# Side-chain replacements in a minibinder for an Ltp family lipoprotein

The target is a bacterial Ltp family lipoprotein.

Target sequence: DHTPLGNSSSSSKESSSNTNNTSSTFSQQQALRSAETYLKYSAFSKKGLINQLEFEGFSNSDATYAAEHCGADWNEQAFKCAQSYLLYSSFSYKGLVDQLKFEGFTSSQAEYGASKAYK

Starting minibinder sequence: VLEEILAILRGEGEPVSKEEFEEMLNEVMKEEDEEAMKEIEEAAKESKNKKYYVVVKRTLQRQRLRILIRNQ

This is the structural model for those sequences.
Amino acid sequence: DHTPLGNSSSSSKESSSNTNNTSSTFSQQQALRSAETYLKYSAFSKKGLINQLEFEGFSNSDATYAAEHCGADWNEQAFKCAQSYLLYSSFSYKGLVDQLKFEGFTSSQAEYGASKAYK
Amino acid sequence: VLEEILAILRGEGEPVSKEEFEEMLNEVMKEEDEEAMKEIEEAAKESKNKKYYVVVKRTLQRQRLRILIRNQ
């Protein structure tokens, strides 16, 4: 049995890890532009914005890229959401925090937004 | 799914969690049926259940934004 083949190191299993956070694809750029436009009209939690973009048809990875690069301050987004909720209905403070968590904010973001809005 | 949403808003049948209700709404929103959206909105206004009303209002807002932005 003859060997070899020799030098085989050319592996063709690419893209098992794709961390391209300094360069963006066209689809990532499209998701980012959409995210920026959504934020112009409404406030979102990070999770809520990702869900919105996925609902529109962007992949989870592109939507996540957009939410991470859109420049949103998620604490301020929680504050804006809290203000909006208080325009629509009355809430106890705890009820407002719970509603912001339902919206997708982390506990700290929800507390920040609610405490700032509930004066 | 539309008829189930309307029954819940009218207080008919068993109540569901906010999370389950939102999932039902999102399923209907994928159909982008403006008449269904109006029907849900009107039923929510007649409902006295604050948790469902708030979820409907926010979900409709998100859907209307998605449609508006896509049609630019």

All structures and binding effects described here are computed rather than measured.

Mutant 1. Problem: What do p.Glu22Gln in the binder's helix 2 and p.Ile40Leu in helix 3 do to the starting design? Solution: Predicted affinity increases. Gln22 rests against target Phe102 as the glutamate did, while position 40 makes no lasting target contact before or after. Binder Val54 also picks up a contact with target Phe91. A neutral amide may suit an aromatic neighbour better than a carboxylate does, but either replacement could be responsible. Both carry forward in the incumbent, the best design so far.

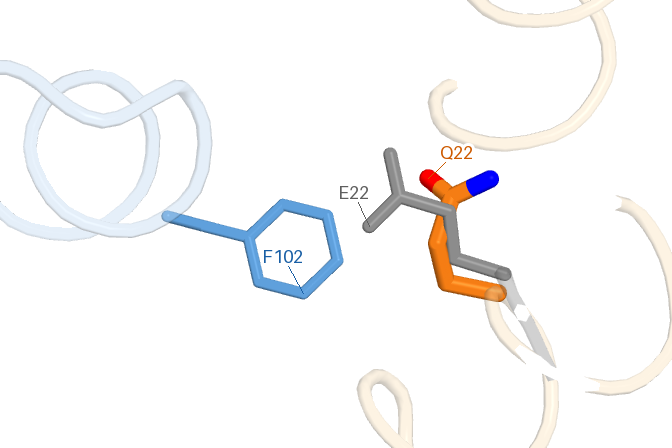
The p.Glu22Gln replacement beside target Phe102, with the old side chain in gray, the new one in orange and the target residue in blue. Here and below, any dashes link polar atoms that lie close in one sampled model; only those that persist from model to model count as bonds in the text.

Mutant 2. Problem: How does p.Leu68Phe, near the end of helix 4, compare with the incumbent? Solution: It is predicted to boost binding. Leu68 has no steady partner on the target, whereas Phe68 lies against target Tyr41. The larger, flat ring probably spans a gap that leucine leaves open, extending the interface. This mutant becomes the incumbent.

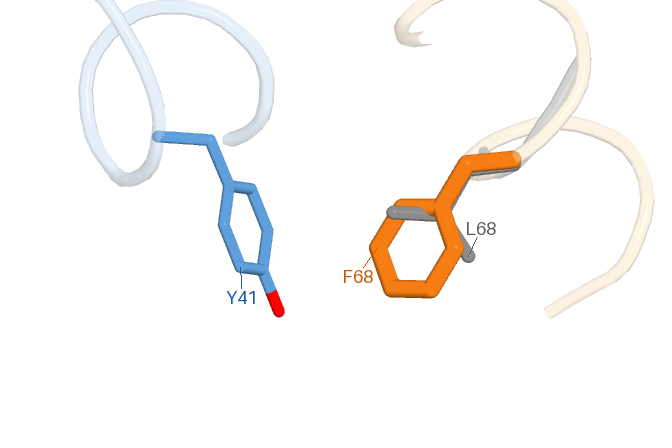
The p.Leu68Phe replacement beside target Tyr41.

Mutant 3. Problem: What follows from p.Lys18Ile in helix 2? Solution: Predicted affinity decreases sharply. In the incumbent, Lys18 hydrogen-bonds to target Gln99 and lies along target Phe102. With isoleucine there, the binder cannot be placed reliably on the target. A short, branched hydrocarbon has neither lysine's reach nor its hydrogen-bond donor, which may explain the loss. Lys18 stays.

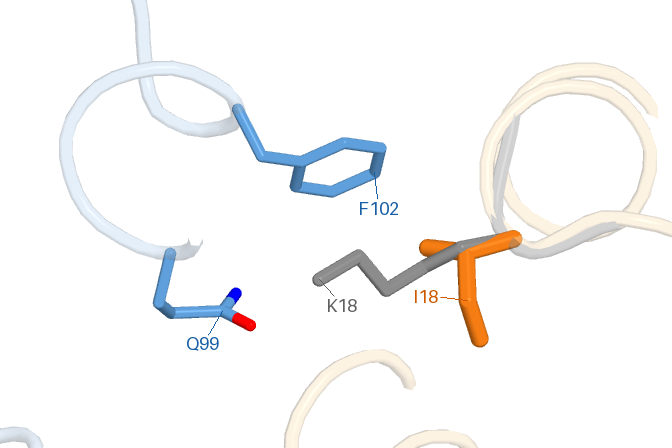
The p.Lys18Ile mutant overlaid on the incumbent's pose, with target Gln99 and Phe102.

Mutant 4. Problem: What happens when helix 2 takes both p.Glu19Pro and p.Met29Phe? Solution: The pair is expected to reduce affinity greatly. Pro19 keeps the glutamate's contact with target Phe102, but Phe29 only grazes target Phe55, against which methionine sat snugly. Proline can disturb a helix, and a rigid ring may fit poorly where a flexible chain served. Their effects cannot be separated here, and neither is kept.

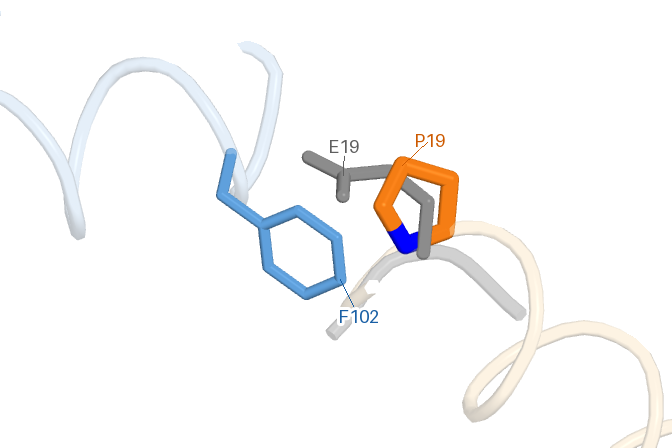
The p.Glu19Pro replacement next to target Phe102.

Mutant 5. Problem: How does the binder respond to p.Asn26Lys in helix 2 with p.Lys57Met in helix 4? Solution: It is predicted to bind more weakly. Position 26 only brushes target Phe55 with either side chain. Met57 gives up lysine's contact with target Tyr88, and binder Arg62 loses its backbone hydrogen bond to target Gln52. A positive charge may suit the tyrosine ring better than methionine does, although the replacement at 26 could also contribute. The incumbent stands.

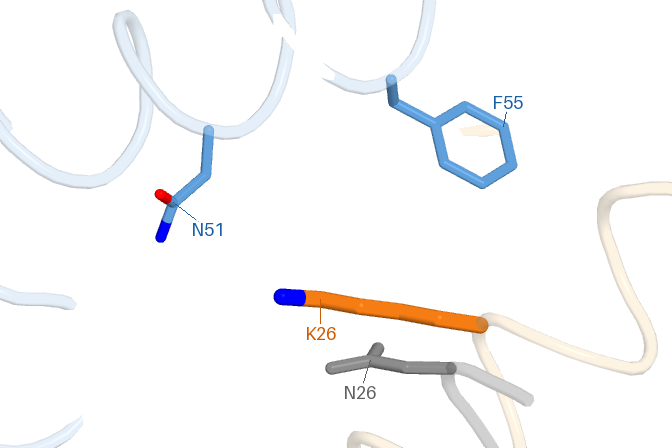
The p.Asn26Lys replacement with target Asn51 and Phe55.

Mutant 6. Problem: What comes of pairing p.Lys50Gly and p.Tyr53Ile, early in helix 4? Solution: They are predicted to diminish binding. Gly50 loses lysine's contact with target Ser89 and its hydrogen bond to the backbone of target Ser90, while Ile53 loses tyrosine's light touch on target Tyr88. Binder Val54 now meets target Gln99, but the backbone hydrogen bond from binder Arg62 to target Gln52 disappears. Either shorter residue could be loosening this edge of the interface, and both are set aside.

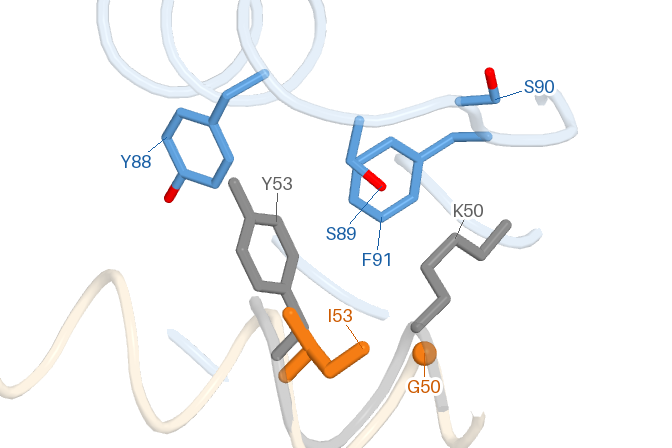
The p.Lys50Gly and p.Tyr53Ile replacements with target Tyr88, Ser89, Ser90 and Phe91.

Mutant 7. Problem: What does p.Tyr53Val do alone in helix 4? Solution: Predicted affinity decreases. The faint contact with target Tyr88 goes, and binder Lys50, though unchanged, lets go of target Ser89 and Ser90. Once more, binder Val54 gains target Gln99 while binder Arg62 loses its backbone hydrogen bond to target Gln52. The resemblance to mutant 6 suggests that tyrosine helps seat the helix in a way that smaller, beta-branched residues do not. Tyr53 is retained.

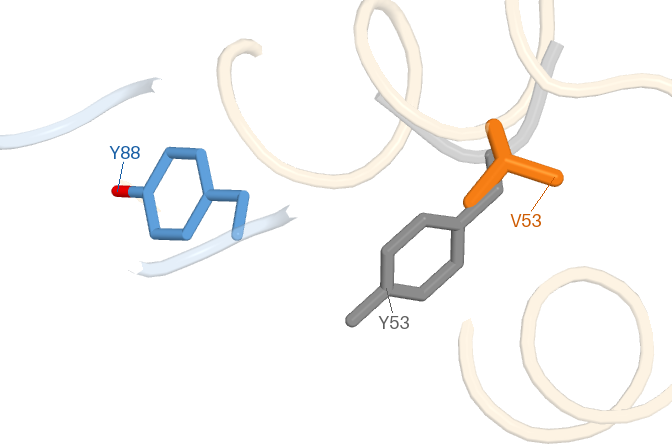
The p.Tyr53Val replacement near target Tyr88.

Mutant 8. Problem: Back in helix 2, how does p.Lys18Ser fare? Solution: The mutant is predicted to bind far more weakly. No dependable complex emerges once the lysine that meets target Gln99 and Phe102 is gone. Serine can form hydrogen bonds but is much shorter. Taken with the isoleucine result, this suggests that the site needs both length and a polar tip. The incumbent is unchanged.

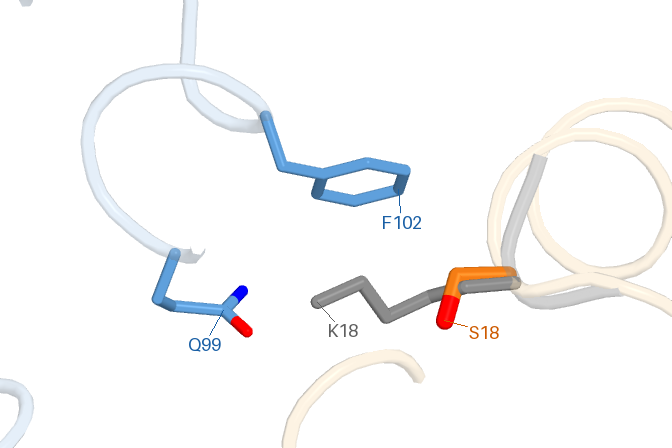
The p.Lys18Ser mutant overlaid on the incumbent's pose, with target Gln99 and Phe102.

Mutant 9. Problem: What is the effect of p.Val54Tyr together with p.Arg62Glu, both in helix 4? Solution: They are expected to reduce affinity severely. In the incumbent, Val54 nestles against target Tyr85 and Phe91, while Arg62 contacts target Phe44 and Gln52 and forms a salt bridge with target Glu103. The mutant's position on the target is uncertain. Tyrosine may crowd the valine's site, and glutamate may repel Glu103, but neither effect is isolated. Both replacements are dropped.

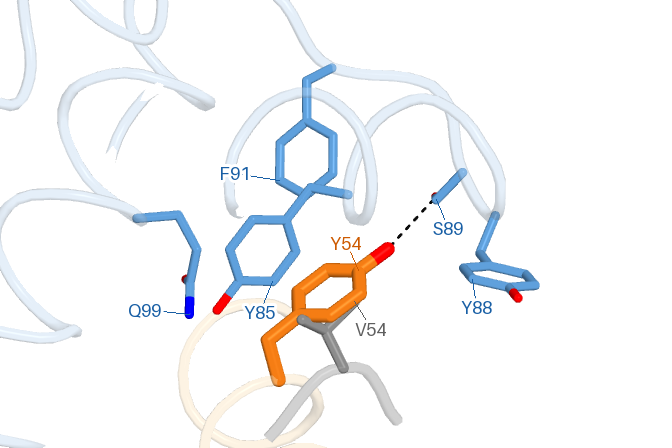
The p.Val54Tyr replacement among target Tyr85, Tyr88, Ser89, Phe91 and Gln99.

Mutant 10. Problem: Where does p.Ile69Glu, near the end of helix 4, leave the design? Solution: Predicted affinity decreases steeply. Ile69 covers target Thr37 and Tyr38, and the glutamate version finds no convincing place on the target. Burying a carboxylate against this largely nonpolar patch would probably strip away its water with little compensation. Ile69 remains.

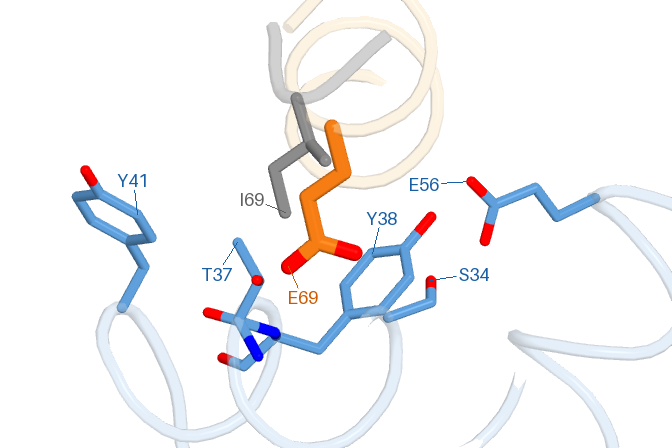
The p.Ile69Glu mutant overlaid on the incumbent's pose, with target residues including Thr37, Tyr38 and Tyr41.

Mutant 11. Problem: What about the adjacent helix 4 replacements p.Leu65Met and p.Arg66Gly? Solution: They are predicted to diminish binding greatly. Leu65 ordinarily sits among target Tyr38, Tyr41 and Phe44, and Arg66 stretches across target Tyr38, Phe55 and Glu56. The mutant yields no trustworthy arrangement to compare. Glycine removes a long side chain and can destabilize a helix, while methionine changes the shape offered to the aromatic rings, so either or both may matter. Neither carries forward.

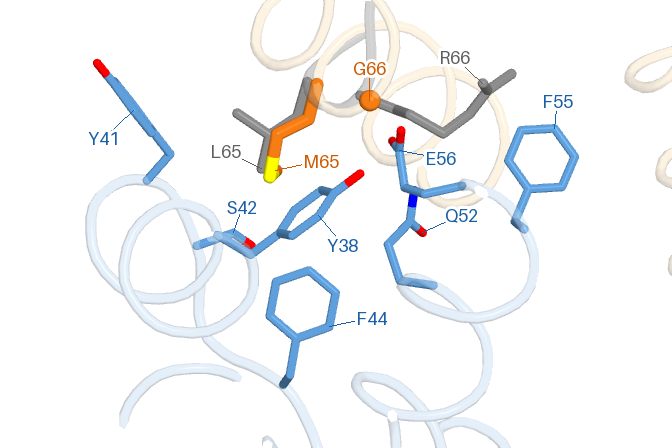
The p.Leu65Met and p.Arg66Gly replacements with target residues including Tyr38, Tyr41, Phe44, Phe55 and Glu56.

Mutant 12. Problem: In the same helix, what does p.Leu65Phe do by itself? Solution: This mutant is predicted to bind much more weakly. Leucine fits between target Tyr38, Tyr41 and Phe44, but phenylalanine leaves the complex poorly defined. Aromatic surroundings do not always welcome another ring, and here there is probably too little room for one. The incumbent keeps Leu65.

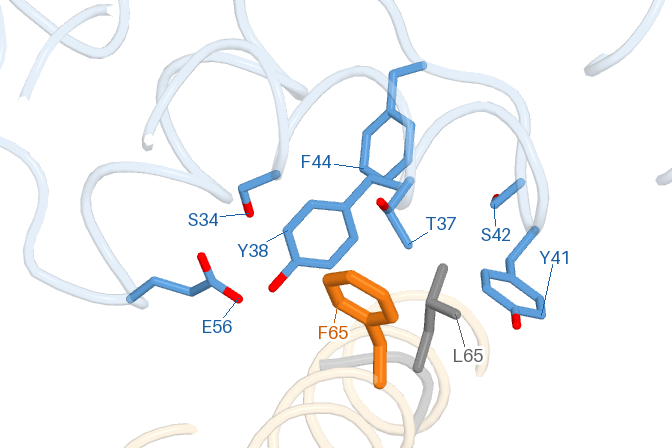
The p.Leu65Phe replacement with target residues including Tyr38, Tyr41 and Phe44.

Mutant 13. Problem: How does the charge reversal p.Lys57Glu in helix 4 play out? Solution: It is expected to reduce affinity sharply. Lys57 leans on target Tyr88, whereas the glutamate mutant has no reliable bound position. An electron-rich ring generally favors a cation over an anion at its face. That preference could account for this result, and it also fits the milder loss in the methionine-bearing mutant 5. Lys57 stays.

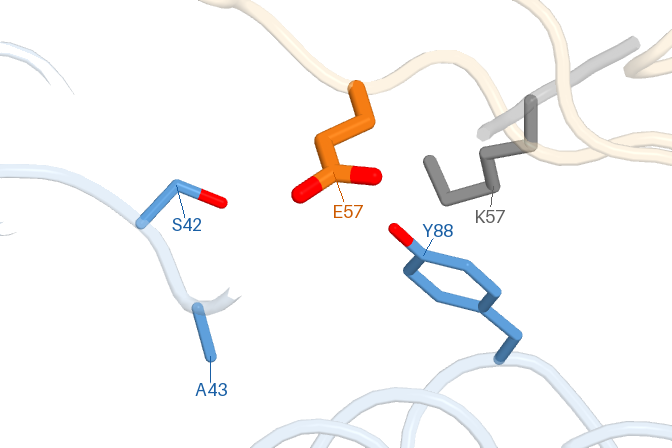
The p.Lys57Glu mutant overlaid on the incumbent's pose, with target Ser42, Ala43 and Tyr88.

Mutant 14. Problem: What results from p.Arg62Lys in the middle of helix 4? Solution: It is expected to enhance affinity. Lys62 preserves the contacts with target Phe44 and Gln52, including the backbone hydrogen bond to Gln52, but lacks arginine's salt bridge to target Glu103. Meanwhile, binder Arg66 leaves target Glu56 to lie against Gln52 and hydrogen-bond with it. The slimmer lysine may make room for this rearrangement, apparently outweighing the lost bridge. This mutant becomes the incumbent.

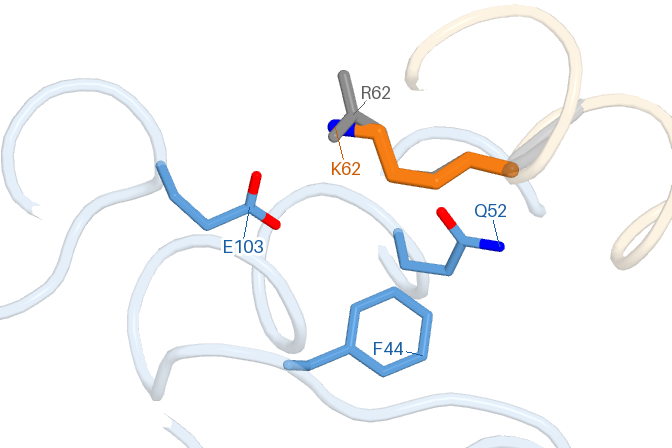
The p.Arg62Lys replacement with target Phe44, Gln52 and Glu103.

Mutant 15. Problem: What is the outcome of p.Glu39Val in helix 3? Solution: Predicted affinity is essentially unchanged. Neither glutamate nor valine makes a lasting contact with the target, which probably explains why exchanging a charge for a hydrophobic group matters so little. The replacement is not adopted.

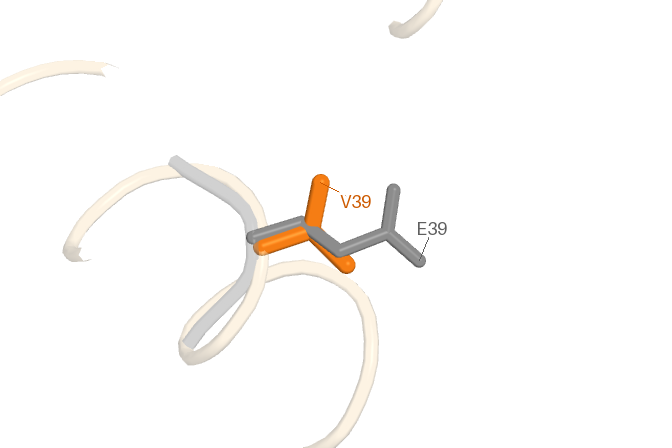
The p.Glu39Val replacement, with no target residue near enough to draw.

Mutant 16. Problem: What if p.Glu39Val is combined with p.Gln61Glu in helix 4? Solution: The combination is predicted to diminish binding drastically. Gln61 hydrogen-bonds to target Tyr88 in the incumbent, and the mutant cannot be positioned with confidence. Since p.Glu39Val alone makes little difference, p.Gln61Glu is the likely cause. Glutamate has nearly the same shape as glutamine, so its negative charge or its lack of a hydrogen-bond donor may be the trouble. The incumbent holds.

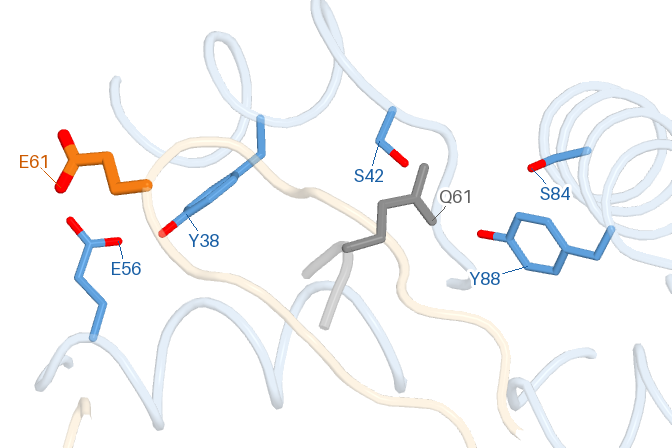
The p.Gln61Glu replacement overlaid on the incumbent's pose, with target Tyr38, Ser42, Glu56, Ser84 and Tyr88.

Mutant 17. Problem: How does p.Ile69Leu in helix 4 compare with the incumbent? Solution: The mutant is predicted to bind about as tightly. Leucine covers target Thr37 and Tyr38 just as isoleucine does. Set beside the glutamate result, this suggests that hydrophobic character matters more here than the exact branching. Ile69 is kept.

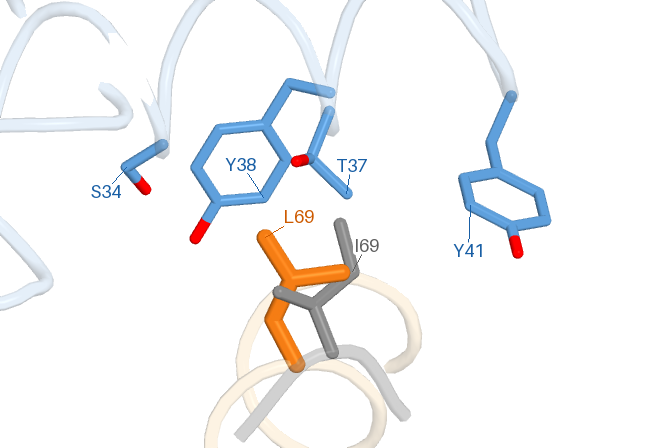
The p.Ile69Leu replacement with target Ser34, Thr37, Tyr38 and Tyr41.

The best design overall is mutant 14, which carries p.Glu22Gln, p.Ile40Leu, p.Arg62Lys and p.Leu68Phe. It is predicted to bind far more tightly than the starting design, and its interface is modelled with confidence.

Final sequence: VLEEILAILRGEGEPVSKEEFQEMLNEVMKEEDEEAMKELEEAAKESKNKKYYVVVKRTLQKQRLRIFIRNQ

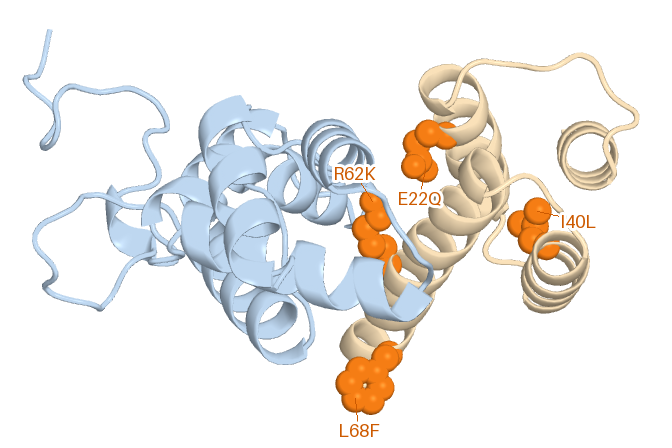
The final complex, with the target in pale blue, the binder in pale orange and side chains that differ from the start as orange spheres.

Against this target, the predictions favor a binder that lays helix 4 across a tyrosine-rich surface. Aliphatic side chains of modest size carry much of the packing: Val54 against target Tyr85, Phe91 and Gln99, Leu65 among target Tyr38, Tyr41 and Phe44, and isoleucine or leucine at 69 over target Thr37 and Tyr38. Position 68 benefits from a phenylalanine that reaches target Tyr41.

Between these, the predictions favor long side chains that are positive or neutral and polar. Binder Lys57 and Gln61 engage target Tyr88, and lysine is preferred to arginine at 62, where it shares target Gln52 with binder Arg66. Binder Arg58, never replaced, hydrogen-bonds to target Ser42 and the Ala43 backbone and forms a salt bridge with target Glu103. On helix 2, position 18 calls for a long hydrogen-bond donor such as lysine to reach target Gln99. It joins binder Glu19, Gln22 and Val55 around target Phe102, while binder Met29 and Lys30 cover target Phe55.

The predictions argue against glutamate at binder positions 57, 61 and 69, a shorter side chain at 18, a bulky ring at 65 and a small branched residue at 53. Proline at 19, phenylalanine at 29, glycine at 50 or 66, tyrosine at 54 and glutamate at 62 also deserve caution, although the evidence against each comes only from paired replacements.